# Mutations in a minibinder against a Chitinophagaceae sorting domain protein

The target is a Por secretion system C-terminal sorting domain-containing protein from Chitinophagaceae, and the sequence used may be a single domain of it. The site consists of strands bearing hydrophobic, polar and basic side chains, together with adjoining loops.

Target sequence: MHPGNIQLTLLNDGLDLLEVAVSKPGDLILKVLDVQGRIAKTIIEKVELGAQQLYLNMTDLNTGNYVLNAFIGGTFIQAIRFIKP

Starting binder, a helical design of 71 residues: MSDEELLRLAREAFRELREKPERSPEEVEDALREVFSLMSENSSEKQYREVFRLFREYLPDAYDEFFKPLR

All structures and binding effects described here are computed, and none is measured. Each variant is built from, and compared with, the best design so far, called the reference. Target residues are always labelled as such; all others belong to the binder.

## p.Phe36Gln and p.Pro69Leu

With p.Phe36Gln and p.Pro69Leu, binding is expected to decrease sharply relative to the starting design. In helix 2, Phe36 lies against target Asn69, Phe76 and Ala79. Glutamine hydrogen-bonds to target Asn69 and still meets target Phe76, but loses target Ala79. In the terminal loop, Leu69 gives up proline's contact with target Ile83. The new hydrogen bond seems a poor exchange for nonpolar packing, although either mutation could be responsible.

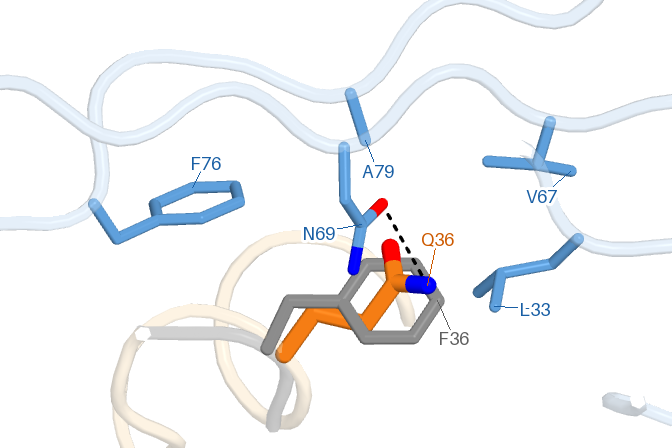
The p.Phe36Gln site with target Asn69, Phe76 and Ala79, showing the old side chain in gray, the new one in orange and target residues in blue. Dashes in these pictures mark polar contacts in a single prediction; the description keeps to bonds found in a majority of the models.

## p.Ser44Trp and p.Arg49Asn

The pair p.Ser44Trp and p.Arg49Asn is predicted to leave the binder holding the target far less tightly. Loop residue Ser44 has no stable contact, whereas Arg49 in helix 3 rests on target Gly37 and Arg38. The variant cannot be placed reliably, so added bulk in the loop and lost reach in the helix are only possible explanations.

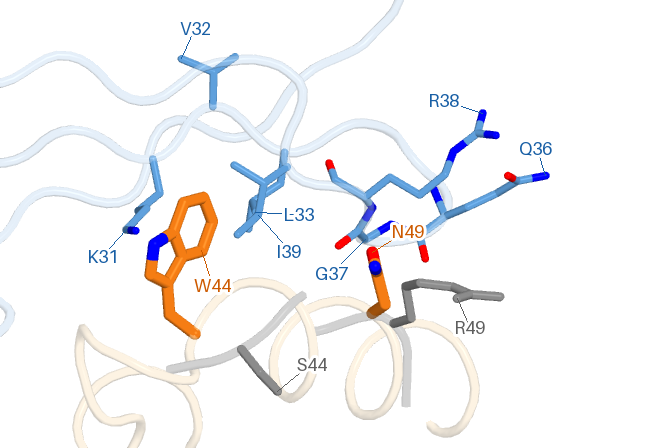
Mutations p.Ser44Trp and p.Arg49Asn, overlaid on the reference pose, with target Gly37, Arg38 and Ile39.

## p.Ser43Ile and p.Pro69Ala

Carrying p.Ser43Ile and p.Pro69Ala, the binder is impaired in predicted binding. Loop position 43 trades a glancing contact with target Ile39 for one with target Lys31, so the larger side chain finds little to cover. Ala69 leaves target Ile83 and only grazes target Asn65, against which Phe67 stops packing. A less well seated C-terminal end may contribute.

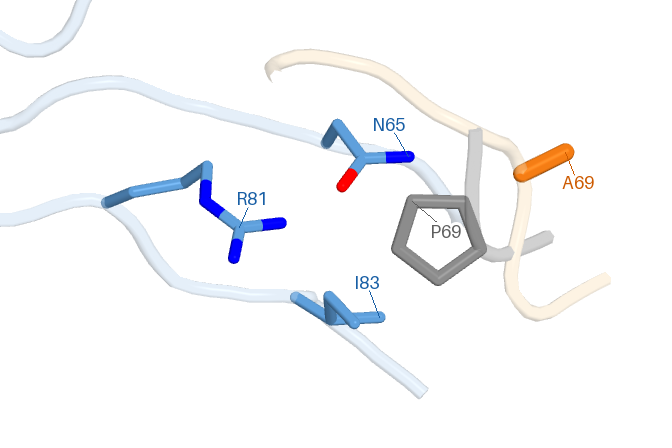
The p.Pro69Ala site with target Asn65, Arg81 and Ile83.

## p.Tyr48Thr and p.Phe67Met

Once p.Tyr48Thr and p.Phe67Met are introduced, binding is expected to fall steeply. In the reference, Tyr48 in helix 3 covers target Leu33, Gly37 and Ile39, and Phe67 in helix 4 covers target Val35, Asn65 and Val67. Both rings are removed together and no dependable arrangement emerges, so their effects cannot be separated here.

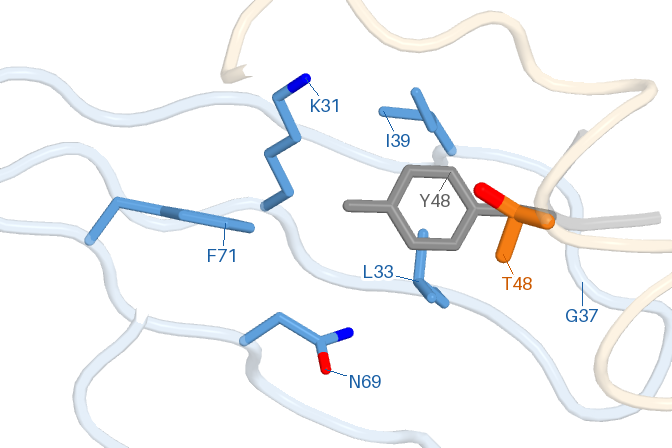
Mutation p.Tyr48Thr beside target Leu33, Gly37 and Ile39.

## p.Phe36Lys and p.Glu41Ile

In the prediction, p.Phe36Lys and p.Glu41Ile leave the binder much more weakly bound. Lysine puts a charge where a ring met target Phe76 and Ala79, which is plausibly costly. Isoleucine alters a loop residue that sits against target Ile29, Phe71 and Gly74. The variant's position on the target is too uncertain to assign new contacts.

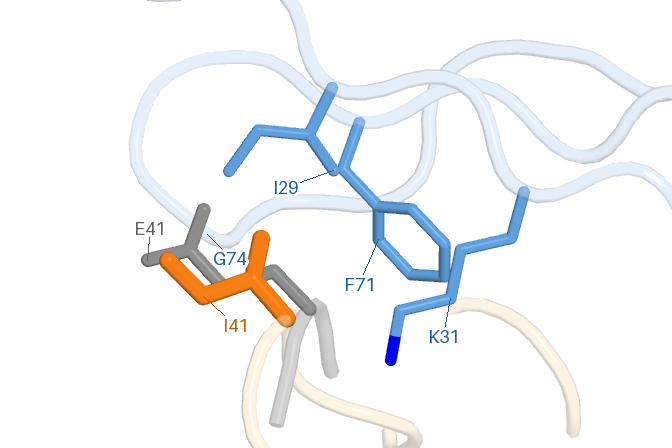
Mutation p.Glu41Ile among target Ile29, Lys31, Phe71 and Gly74.

## p.Tyr48Ser and p.Phe67Leu

Bearing p.Tyr48Ser and p.Phe67Leu, the binder is severely impaired in computed binding. Ser48 still touches target Leu33 and hydrogen-bonds to the backbone of target Gly37, but no longer reaches target Ile39. Leu67 keeps target Val35 and its backbone bond to target Asn65, while losing target Val67. Glu41 and Ser43 also gain hydrogen bonds, which suggests that extra polar contacts do not replace broad packing here.

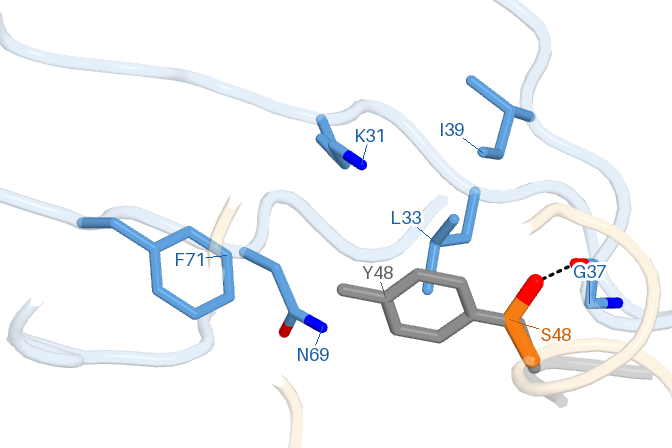
The p.Tyr48Ser site with target Leu33, Gly37 and Ile39.

## p.Met39Phe and p.Phe66Glu

With p.Met39Phe and p.Phe66Glu, binding is expected to stay about level with the reference, and neither is kept. Phe39 settles against target Phe71, which methionine only brushed from its loop. In helix 4, Glu66 forms a salt bridge with target Arg81 but gives up the ring's contact with target Val67. These gains and losses may cancel.

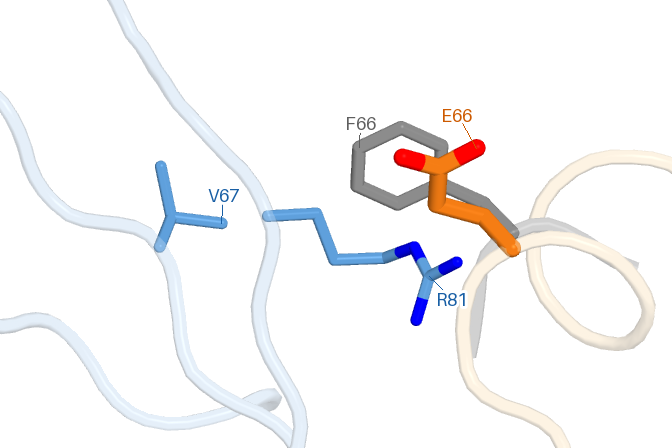
Mutation p.Phe66Glu beside target Val67 and Arg81.

## p.Glu45Asp and p.Leu70His

Together, p.Glu45Asp and p.Leu70His are predicted to leave the binder less tightly bound. In helix 3, Asp45 preserves the hydrogen bond to the backbone of target Ile39, but the shorter side chain no longer lies along target Arg38. In the terminal loop, His70 exchanges contact with target Gly64 for a hydrogen bond to target Arg81. Either loss of packing could explain the decline.

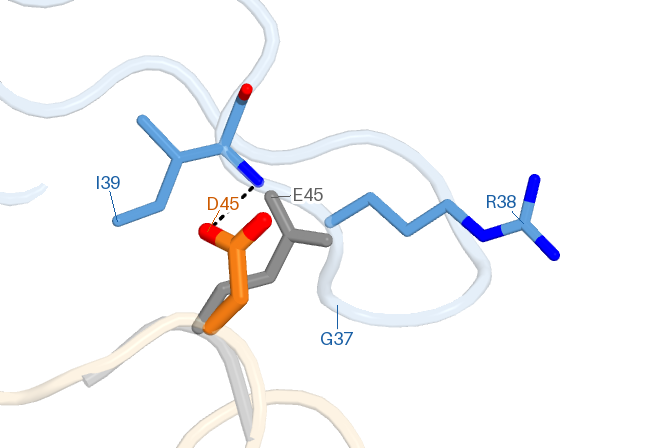
The p.Glu45Asp site with target Gly37, Arg38 and Ile39.

## p.Glu45Gln and p.Tyr48Met

Carrying p.Glu45Gln and p.Tyr48Met, the binder is greatly impaired in modelled binding. Both original residues meet target Ile39. Glutamine removes a negative charge near target Arg38, and methionine replaces a flat ring with a flexible chain. Either could unsettle helix 3, but there is no trustworthy structure of the complex to show how.

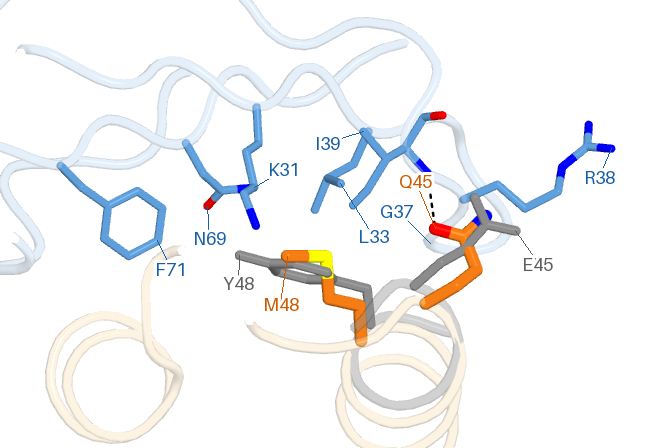
Mutations p.Glu45Gln and p.Tyr48Met with target Leu33, Arg38 and Ile39.

## p.Glu41Pro and p.Leu70Pro

Once p.Glu41Pro and p.Leu70Pro are introduced, binding is expected to increase, and this variant becomes the reference. Like glutamate, Pro41 sits against target Ile29, Phe71 and Gly74, with a backbone hydrogen bond to target Lys31. Pro70 loses contact with target Gly64, and Phe36 gains target Val67. The contacts explain little; proline may stiffen the loop at position 41 and suit its nonpolar neighbours, although neither mutation is tested alone.

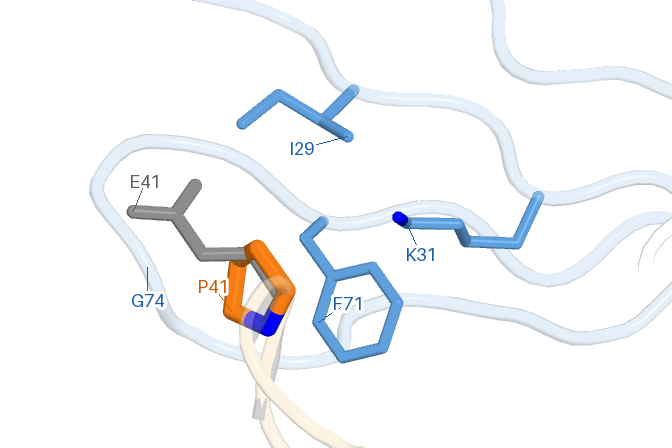
Mutation p.Glu41Pro among target Ile29, Lys31, Phe71 and Gly74.

## p.Tyr48His and p.Phe52Leu

The pair p.Tyr48His and p.Phe52Leu is predicted to leave binding far weaker than in the new reference. Tyr48 and Phe52, a turn apart on helix 3, share target Leu33 and Gly37, and Phe52 extends to target Val35 and Gln36. Smaller side chains probably cover this surface poorly, though the variant's binding geometry is unresolved.

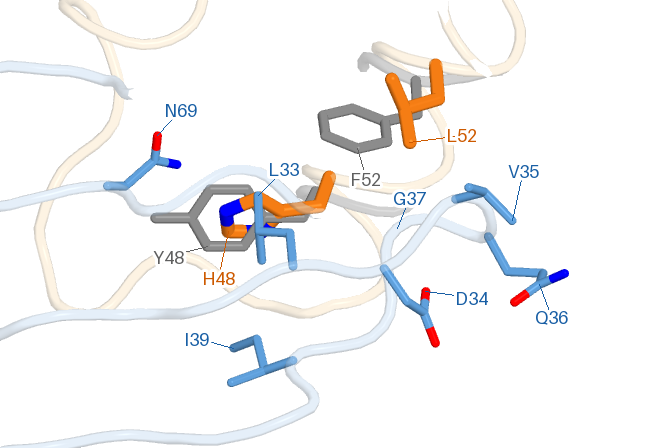
Mutations p.Tyr48His and p.Phe52Leu with target Leu33, Val35, Gly37 and Ile39.

## p.Glu45Tyr and p.Lys68Thr

Bearing p.Glu45Tyr and p.Lys68Thr, the binder is strongly impaired in predicted binding. Tyr45 still lies on target Arg38 and Ile39 but lacks glutamate's hydrogen bond to the target backbone. In helix 4, Thr68 loses lysine's backbone bond to target Asn65. Phe36 and Arg49 also shed some packing, so the cost may extend beyond the missing bonds.

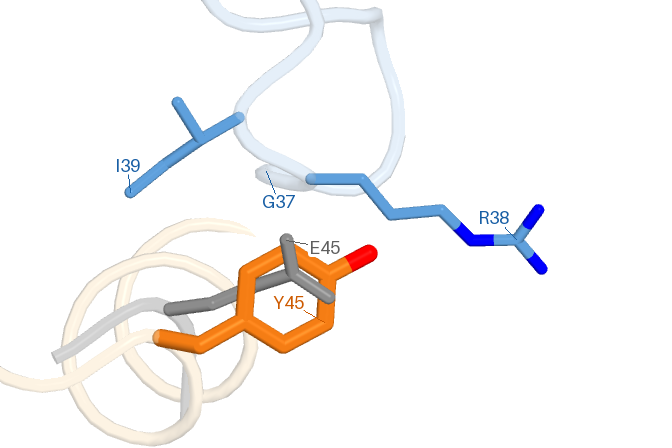
Mutation p.Glu45Tyr beside target Gly37, Arg38 and Ile39.

## p.Ser37Pro and p.Glu45Ile

With p.Ser37Pro and p.Glu45Ile, binding is expected to drop far below that of the reference. Ser37 touches target Phe76 from helix 2, which proline could distort, and an isoleucine side chain cannot hydrogen-bond to target Ile39. Both explanations rest on chemistry, because the variant is not placed with any certainty.

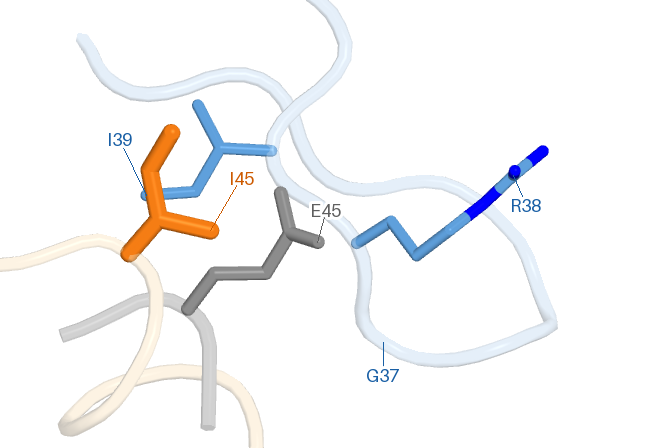
The p.Glu45Ile site with target Gly37, Arg38 and Ile39.

## p.Arg33Asp and p.Phe66Tyr

In the prediction, p.Arg33Asp and p.Phe66Tyr leave the binder more tightly bound, and both are carried forward. In helix 2, Asp33 rests on target Phe76, which arginine only skims in the reference. Tyr66 retains contact with target Val67 and Arg81 and adds a backbone hydrogen bond to the latter. Phe36 loses target Val67, and Ser37 eases off target Phe76. Removing positive charge near a site containing target Arg81 may help, but either mutation could supply the gain.

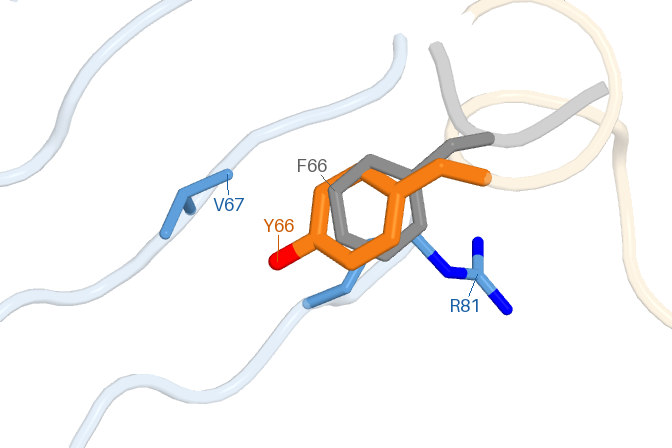
Mutation p.Phe66Tyr beside target Val67 and Arg81.

## p.Asp33Leu and p.Pro69Trp

Carrying p.Asp33Leu and p.Pro69Trp, the binder is essentially unchanged in predicted binding, and the reference stands. Leucine meets target Phe76 as aspartate does, suggesting that position 33 need not be acidic. Trp69 finds no lasting partner, but proline's contact with target Ile83 is already marginal. A new salt bridge from Glu29 to target Arg81 may offset reduced packing by Phe52 and Phe67.

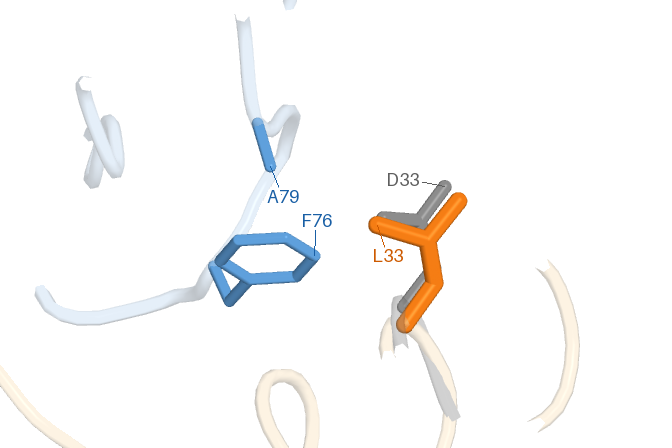
The p.Asp33Leu site with target Phe76 and Ala79.

## p.Ser43Leu and p.Arg49Phe

Once p.Ser43Leu and p.Arg49Phe are introduced, binding is expected to decrease greatly. Leu43, like serine, only grazes target Ile39. Phe49 lies against target Gln36 and Arg38 and forms a backbone bond with target Gly37. Farther away, Tyr66 and Phe67 lose some packing while Glu29 pairs with target Arg81. These contacts do not readily explain so large a decline.

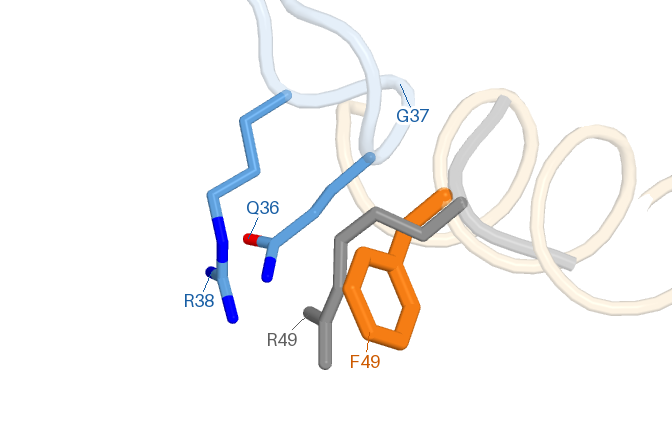
Mutation p.Arg49Phe beside target Gln36, Gly37 and Arg38.

## p.Ser37Phe and p.Pro41Asp

Together, p.Ser37Phe and p.Pro41Asp are predicted to loosen the binder's hold. Phe37 spreads over target Thr75 and Phe76, and Asp41 keeps proline's contacts. Glu29 again pairs with target Arg81, while Phe52 and Phe67 lose some packing. A more flexible, charged residue at position 41 may be the cost, although bulk at position 37 cannot be excluded.

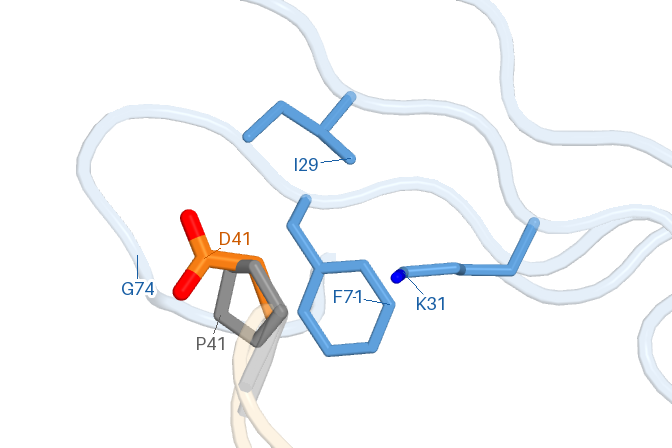
Mutation p.Pro41Asp among target Ile29, Lys31, Phe71 and Gly74.

## p.Phe67Met and p.Pro69Ser

Bearing p.Phe67Met and p.Pro69Ser, the binder is improved in predicted binding and becomes the reference. Met67 keeps target Val35 and Val67 and the backbone bond to target Asn65, while Tyr66 loses target Val67. Target Arg81 gains backbone hydrogen bonds with Ser69 and Arg71 and a salt bridge with Glu29, perhaps because removing proline lets the tail rearrange. Methionine's acceptance here points to p.Tyr48Thr as the likelier liability in their earlier pairing.

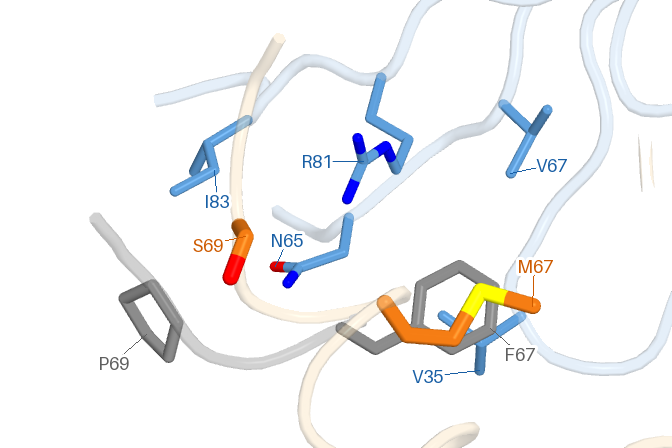
Mutations p.Phe67Met and p.Pro69Ser with target Val35, Asn65, Val67 and Arg81.

## The final design and what the predictions favor

The best design combines p.Arg33Asp, p.Glu41Pro, p.Phe66Tyr, p.Phe67Met, p.Pro69Ser and p.Leu70Pro. It is predicted to bind far better than the starting design, with a confidently modelled interface.

Final sequence: MSDEELLRLAREAFRELREKPERSPEEVEDALDEVFSLMSPNSSEKQYREVFRLFREYLPDAYDEYMKSPR

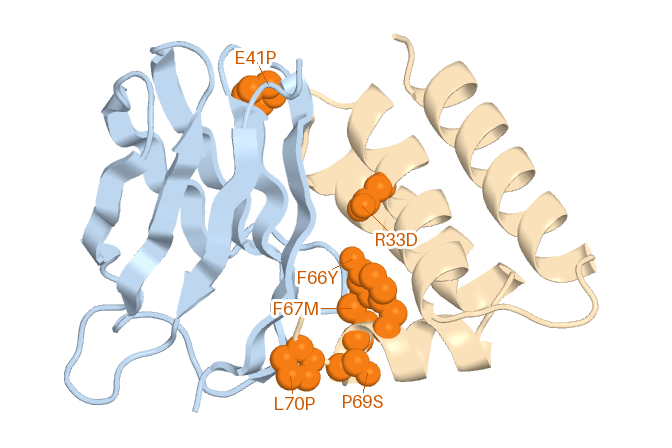
The final complex, with the target in pale blue, the binder in pale orange and side chains that differ from the start as orange spheres.

Because the mutations come in pairs, preferences at single positions are inferences. The predictions favor an aromatic core: Phe36 against target Asn69, Phe76 and Ala79, and Tyr48 and Phe52 over target Leu33 and the following loop. Beside it, they favor Glu45, with its charge, reach and hydrogen bond to the backbone of target Ile39, and Arg49 along target Gly37 and Arg38. Proline suits position 41, facing target Ile29 and Phe71.

Near the C terminus, the favored arrangement has tyrosine at position 66, a hydrophobic residue at 67 that reaches target Val35 and Val67, and a tail whose backbone joins Glu29 around target Arg81. Positions 33 and 69 appear more permissive. The changes to avoid are shrinking the core aromatics or making them polar, replacing Glu45 or Arg49, and trading broad packing for isolated hydrogen bonds.